The starting design is a 76-residue minibinder that lays a helix and a small sheet against the Thil AANH domain-containing protein of a Candidatus Diapherotrites archaeon, or possibly one domain of it. All structures and outcomes here are predicted by a model, and none has been measured.

Target: MKLLLLISGGIDSPVAGALALEKKHALSAIHFHNHPFTDSANKEKAISAVEILVRKFKKPINLYIINHGKSLVEIAKNCDRKLNCVLCRRMMLRVSEKIAELENCSALLTGESLAQVASQTLWNLQAEHSATKMQIVRPLLGLDKLEIERLGRDFGTFDNSIRPALCCNIVPSQPSTHSRIEQVEAEEKKMNLQEIVQNSLNSKELLQIKP

Starting design: MTEELIEEIKEAVNFHYEIMGDPPSGFSIRRDDRQVFNALQLPDGIVRIYDGDEIILEVKKDEDGELIVLKNNLKQ

Folding the sequences together gives this model.
Amino acid sequence: MKLLLLISGGIDSPVAGALALEKKHALSAIHFHNHPFTDSANKEKAISAVEILVRKFKKPINLYIINHGKSLVEIAKNCDRKLNCVLCRRMMLRVSEKIAELENCSALLTGESLAQVASQTLWNLQAEHSATKMQIVRPLLGLDKLEIERLGRDFGTFDNSIRPALCCNIVPSQPSTHSRIEQVEAEEKKMNLQEIVQNSLNSKELLQIKP
Amino acid sequence: MTEELIEEIKEAVNFHYEIMGDPPSGFSIRRDDRQVFNALQLPDGIVRIYDGDEIILEVKKDEDGELIVLKNNLKQ
Repeated sequence: MKLLLLISGGIDSPVAGALALEKKHALSAIHFHNHPFTDSANKEKAISAVEILVRKFKKPINLYIINHGKSLVEIAKNCDRKLNCVLCRRMMLRVSEKIAELENCSALLTGESLAQVASQTLWNLQAEHSATKMQIVRPLLGLDKLEIERLGRDFGTFDNSIRPALCCNIVPSQPSTHSRIEQVEAEEKKMNLQEIVQNSLNSKELLQIKP
Repeated sequence: MTEELIEEIKEAVNFHYEIMGDPPSGFSIRRDDRQVFNALQLPDGIVRIYDGDEIILEVKKDEDGELIVLKNNLKQ
């Protein structure tokens, strides 16, 4: 099958991608660049992660870079701060669905796991997934941090992932851990979702990464 | 009704098994426009299906590769 990997400069998403490639699936990838809230280091780490995967598995990967910064501004301006992470992820999933259609992907692939990030709860994942009609493969969901780190070392992505990068500063000190779909949808009515998604898609940059 | 939902969930579980195989995994199931479940694969091969944080179904592949229901908390 072909999957669209949501790739970041972190430890988890490159490991999720490697697991799918090990199972002989094809990948395209999408990276959400949070300019200007983060420097270019996270984008560079994401590109390097895809290069490592292409080199290791000998398979080309189309990588889309999306400017997500305007979406973050709209969420921060208009919405309940405790819901920022869920709202941000819902926007990413809407854009990812469109790129997955373009790349003929059968499902989305993410590196999310429970309890590693305060916003990664079963309630929040349910609320996030409600933004897309695509199936989402979450191969790390039940793994702990040490298991994921070990896989990252085994696949050769770990050292790239631990390179320093600035964190997004819009994450609240007490994010919601029990986001309900109705609450999230009510916040989204405060924004022009179609315009935000289209602006993100218009920002896309394609990198064709080959062995 | 409930039987129909169980069969749809089993089809989604089998779809994710086709993608990831036997390694421990999690996934999300989209049934229709509004209904989403999360699934965790436990170390003993049980797939636990959640609606929010409530366990609604547990399934496991038998020796013939068929999904059998071990626990059913779905309401009639």

The binder's first strand pairs, backbone to backbone, with the target's Ile136 and Arg138. On one side, its first helix covers the target's Met1, Leu3, Val137 and Pro139. On the other, its sheet reaches the target helix running from Leu122 to Ser130. Each mutant is made from the best design so far, called the template, and compared with it.

What happens when His16Pro, Ile29Met and Leu40Ala are made together? The mutant ranks far worse, and the model cannot place it with confidence. The binder's His16 had rested on the target's Val137 and its Leu40 on the target's Leu114 and Leu141, while its Ile29 made little contact. Proline disrupts helices and alanine has little reach, but no single edit can be blamed.

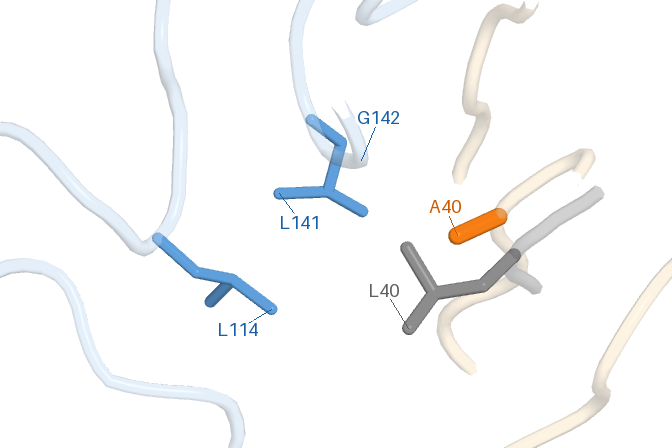
Leu40Ala near the target's Leu114, Leu141 and Gly142, with the old side chain gray, the new one orange and target residues blue. Each close-up shows one of several predicted models, with close polar atoms joined by dashes; a bond that most other predictions lack is treated as absent in the text.

How does Asp53Ser fare? It is predicted to weaken binding. Serine in this binder loop still touches the target's Trp123 but loses aspartate's hydrogen bond to it, perhaps because it is shorter and uncharged. The backbone pairing of binder Gly26 with target Arg138 also disappears.

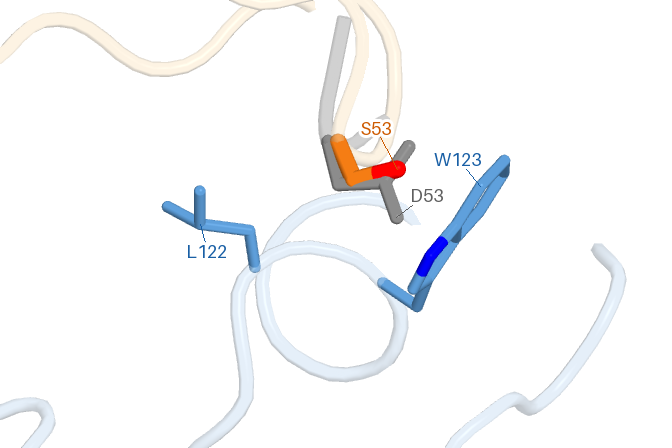
Asp53Ser beside the target's Leu122 and Trp123.

What does Arg30Ser do on the first strand? It is predicted to be tolerated, with no real gain, so the template stays. Arginine hydrogen-bonded to the target backbone at His129, Ser130 and Thr132. Serine bonds to the backbone of target Lys133 instead and keeps the main-chain bond to target Gln135, which may be compensation enough.

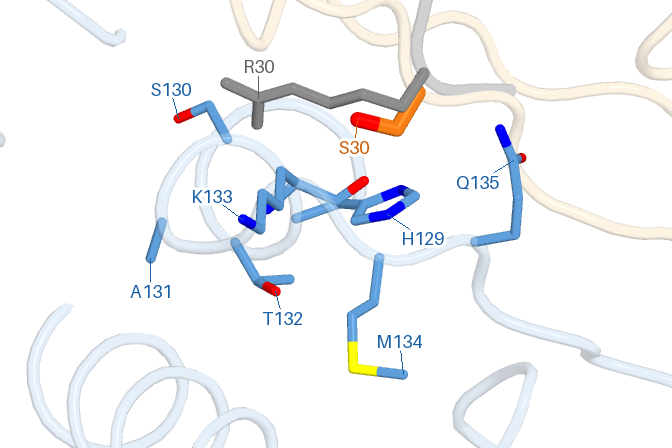
Arg30Ser along the target's His129 to Gln135.

What about Phe15Val with Phe27Trp? The modelled interface deteriorates. Valine loses the hold that the binder's Phe15 had on the target's Met1 and Gln135, and tryptophan, like Phe27 before it, only grazes the target strand. The lost packing is a plausible cause, though the edits are not separated.

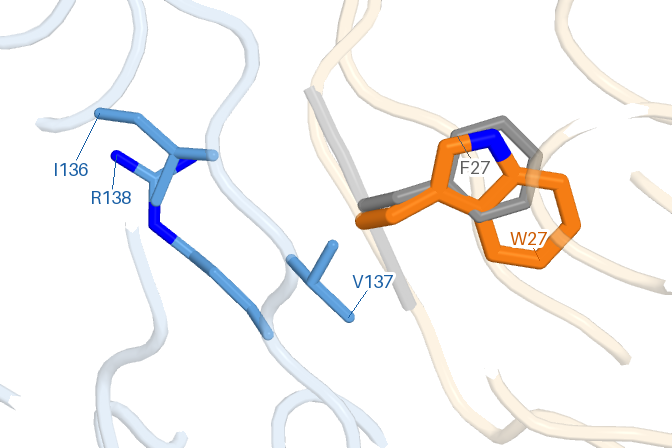
Phe27Trp near the target's Ile136, Val137 and Arg138.

How does Met1Ser, at the binder's own N-terminus, turn out? It ranks better and becomes the template. Neither side chain stays in contact with the target, so the contacts do not explain the gain.

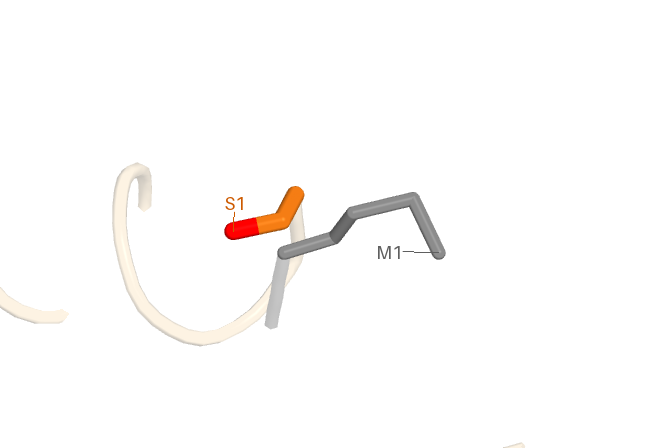
Met1Ser, with no target residue near enough to draw.

What comes of Phe15Leu? It is predicted to be damaging. The binder's phenyl ring lay against the target's Met1, Ala107 and Gln135, whereas leucine merely brushes Met1 and Gln135. In this template, the smaller side chain seems to fill the site less well.

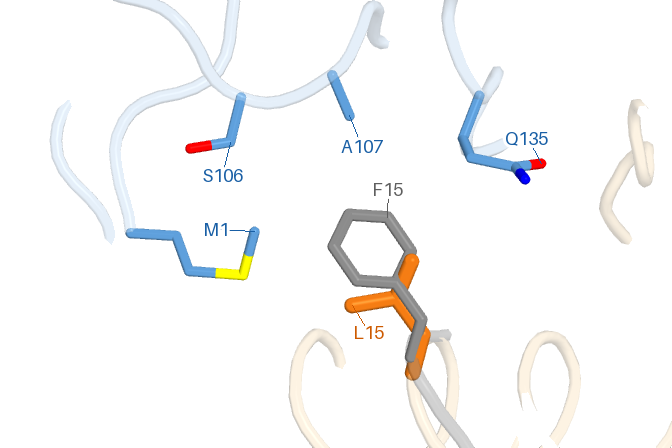
Phe15Leu facing the target's Met1, Ser106, Ala107 and Gln135.

And Asn38Gln, on the second strand? This mutant ranks worse. The binder's asparagine hydrogen-bonded to the backbone of target Leu122. Glutamine leans on the target's Leu122 and Leu125 without that bond, suggesting that the extra methylene carries the amide out of position.

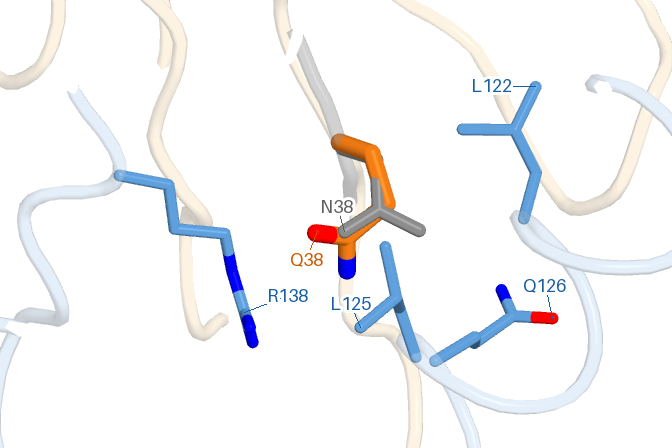
Asn38Gln among the target's Leu122, Leu125, Gln126 and Arg138.

What follows from Ser25Pro with Asp53Ser? The pair is predicted to weaken binding greatly. In the template, binder Ser25 hydrogen-bonds to the target backbone at Pro139, Leu141 and Gly142. Proline has no hydrogen to donate and loses steady contact, while binder Ser53 again lacks the bond to target Trp123. Asp53Ser alone cost less on the previous template, so proline probably adds to the harm.

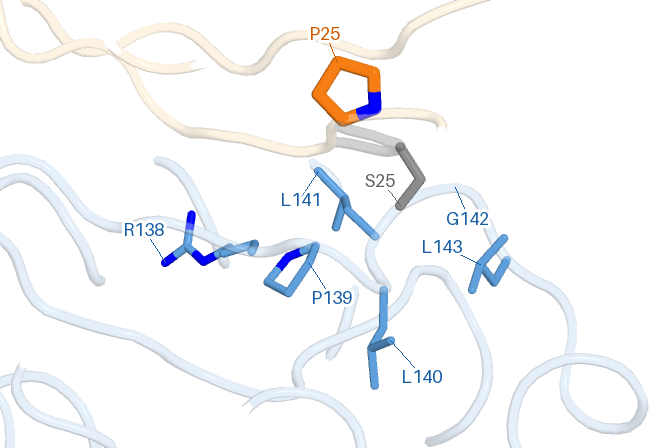
Ser25Pro beside the target's Arg138 to Leu143.

How do Ser25Thr, Asp33Ser and Leu40His fare together? The modelled interface deteriorates sharply. Threonine keeps a hydroxyl but none of the bonds from binder Ser25 to the target backbone. The more polar histidine gives up leucine's contact with the target's Leu114 and Leu141, and binder position 33 stays peripheral. Either loss could matter.

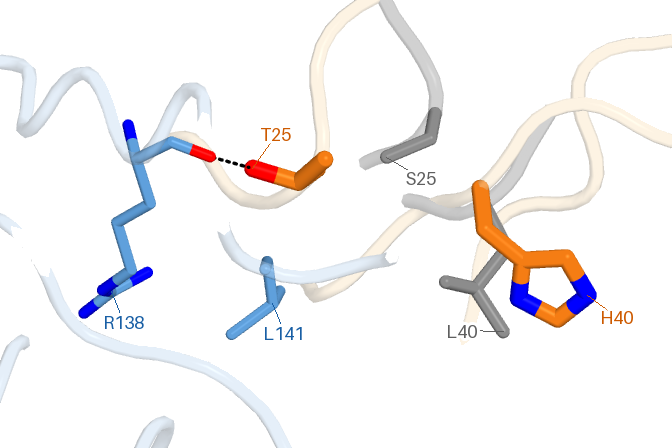
Ser25Thr and Leu40His near the target's Arg138 and Leu141, with the old binder laid onto the new pose.

What happens when Phe15Leu is paired with Pro23Met? The mutant ranks far better and takes over as the template. Binder Pro23 had no lasting contact in the outgoing template, but methionine, long and flexible, settles against the target's Leu19 and Lys23. Binder Leu15 now sits on the target's Met1 and Gln135, and binder Ala12 gains a backbone hydrogen bond to that glutamine, although binder His16 leaves target Val137. Since Phe15Leu alone ranked worse on the same template, methionine appears to make the difference, by itself or in concert with leucine.

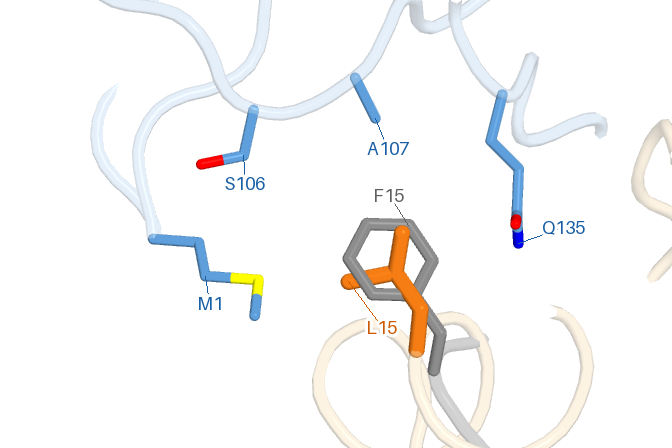
Phe15Leu, made alongside Pro23Met, near the target's Met1, Ser106, Ala107 and Gln135.

What is the effect of Tyr17His, Ile29Phe and Arg48Lys? The combination is predicted to be advantageous, and all three edits are carried forward. Binder positions 17 and 48 have no steady target contact before or after. Isoleucine only skimmed the target's His129, whereas the larger phenylalanine rests on the target's Gln135, and neighbouring binder Ser28 trades contacts with target Ile136 for hydrogen bonds to target His129 and Arg138. The ring is a likely contributor, but it is never tested alone.

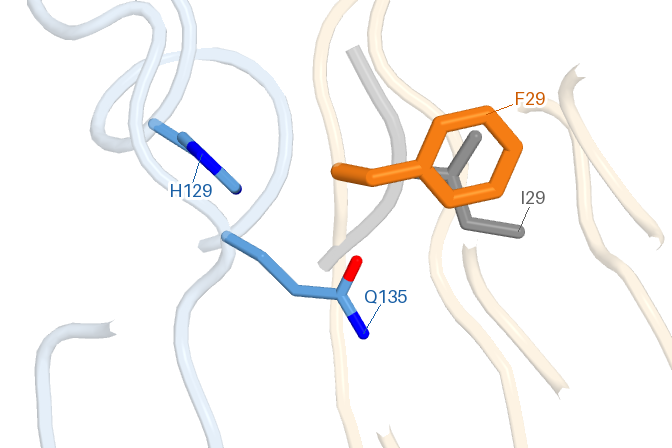
Ile29Phe beside the target's His129 and Gln135.

How about Glu18Leu, Arg34Lys and Pro43Glu? The ranking hardly moves, and the template is kept. Lysine retains the positive charge of binder Arg34 but loses its salt bridge to target Glu185, so that bridge looks dispensable here. Binder position 18 remains at the fringe, and position 43 out of contact.

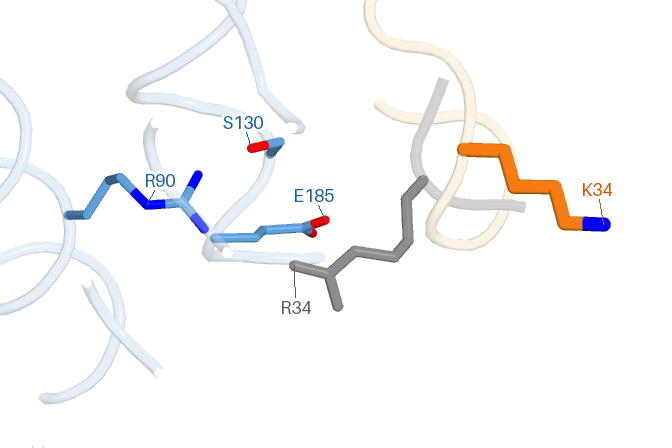
Arg34Lys near the target's Arg90, Ser130 and Glu185.

What does Glu18Leu do together with Phe37Tyr? The pair is predicted to be tolerated, without benefit. Leucine only brushes the target's Met1 and His25, and neither ring at binder position 37 engages the target. A salt bridge appears between binder Arg34 and target Glu182, with no evident reward.

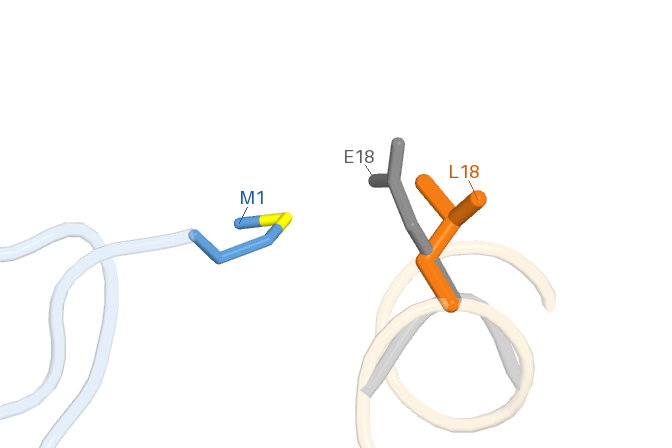
Glu18Leu, made alongside Phe37Tyr, near the target's Met1.

What comes of Leu15Thr, Met20Arg and Phe27Tyr? They are predicted to be severely damaging, leaving no reliable docked structure. Binder Leu15 had covered the target's Met1 and Gln135, and binder Met20 the target's Lys23, Val137 and Pro139, while binder Phe27 touched only lightly. Polar or charged groups plausibly suit this largely nonpolar surface poorly, especially arginine beside a lysine, but the blame cannot be divided.

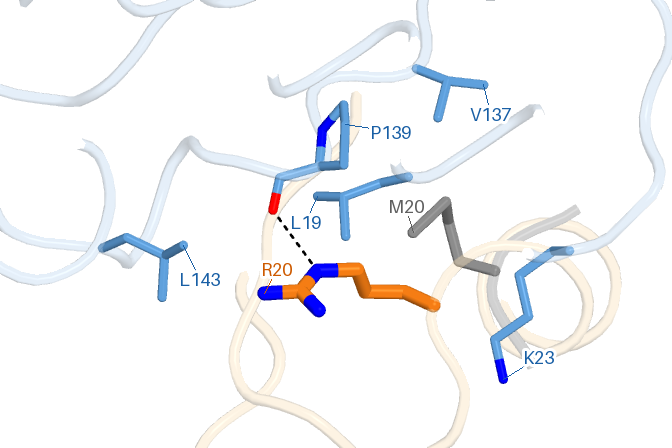
Met20Arg among the target's Leu19, Lys23, Val137, Pro139 and Leu143.

And Glu18Leu by itself? It ranks about level with the template, which stays. Like glutamate, leucine scarcely reaches the target's Met1 and His25, so there is probably too little contact for its greasiness to count.

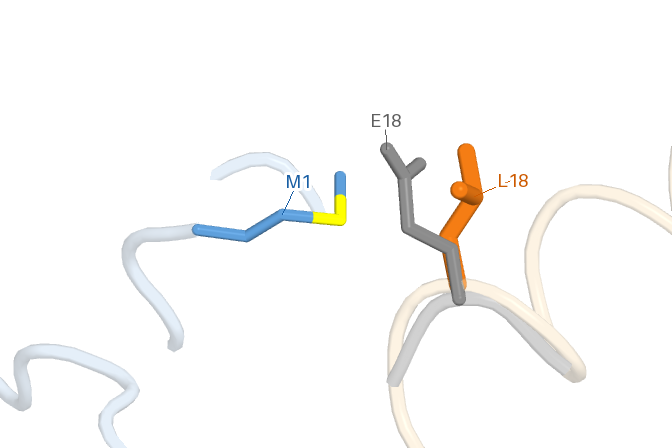
Glu18Leu near the target's Met1.

How do Glu8Asp and Tyr50Phe turn out? The modelled interface is essentially unchanged, and neither edit is kept. Binder position 8 makes no stable contact either way. Phenylalanine lies on the target's Leu122 just as tyrosine did, suggesting that the hydroxyl is unnecessary.

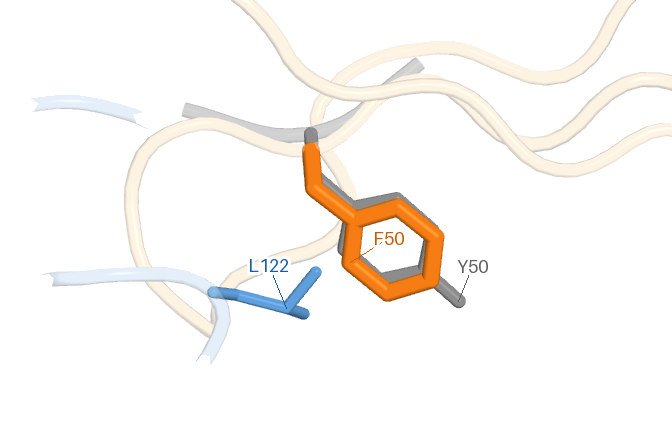
Tyr50Phe against the target's Leu122.

The best design overall carries Met1Ser, Phe15Leu, Tyr17His, Pro23Met, Ile29Phe and Arg48Lys. It ranks far better than the start, and its interface is predicted with confidence.

Final design: STEELIEEIKEAVNLHHEIMGDMPSGFSFRRDDRQVFNALQLPDGIVKIYDGDEIILEVKKDEDGELIVLKNNLKQ

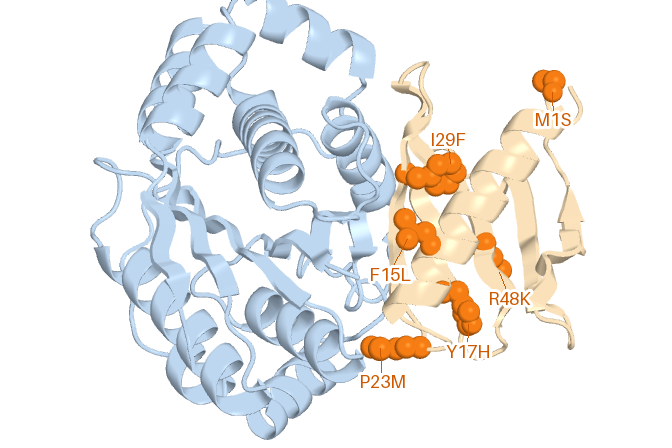
The final complex, with the target pale blue, the binder pale orange and side chains that differ from the start as orange spheres.

The predictions favor a binder that pairs Gly26 and Ser28 with the target strand at Arg138 and Ile136, and covers the adjoining surface with nonpolar side chains. Binder Leu15, Ile19, Met20 and Met23 do this across the target's Met1, Leu3, Leu19, Lys23, Val137 and Pro139, with leucine at 15 favored only in the company of Met23. The best design also places Phe29 on target Gln135, Leu40 on target Leu141 and an aromatic ring at 50 on target Leu122.

Among polar binder residues, the predictions favor keeping Asn38 for the backbone of target Leu122, Asp53 beside target Trp123 and, less certainly, the small Ser25 beside target Pro139. Binder positions 18, 30 and 34 accept the changes tried. They disfavor shrinking position 15 on its own and, judging from combined edits, proline in the helix or first strand and polar or charged replacements at binder positions 15, 20 and 40.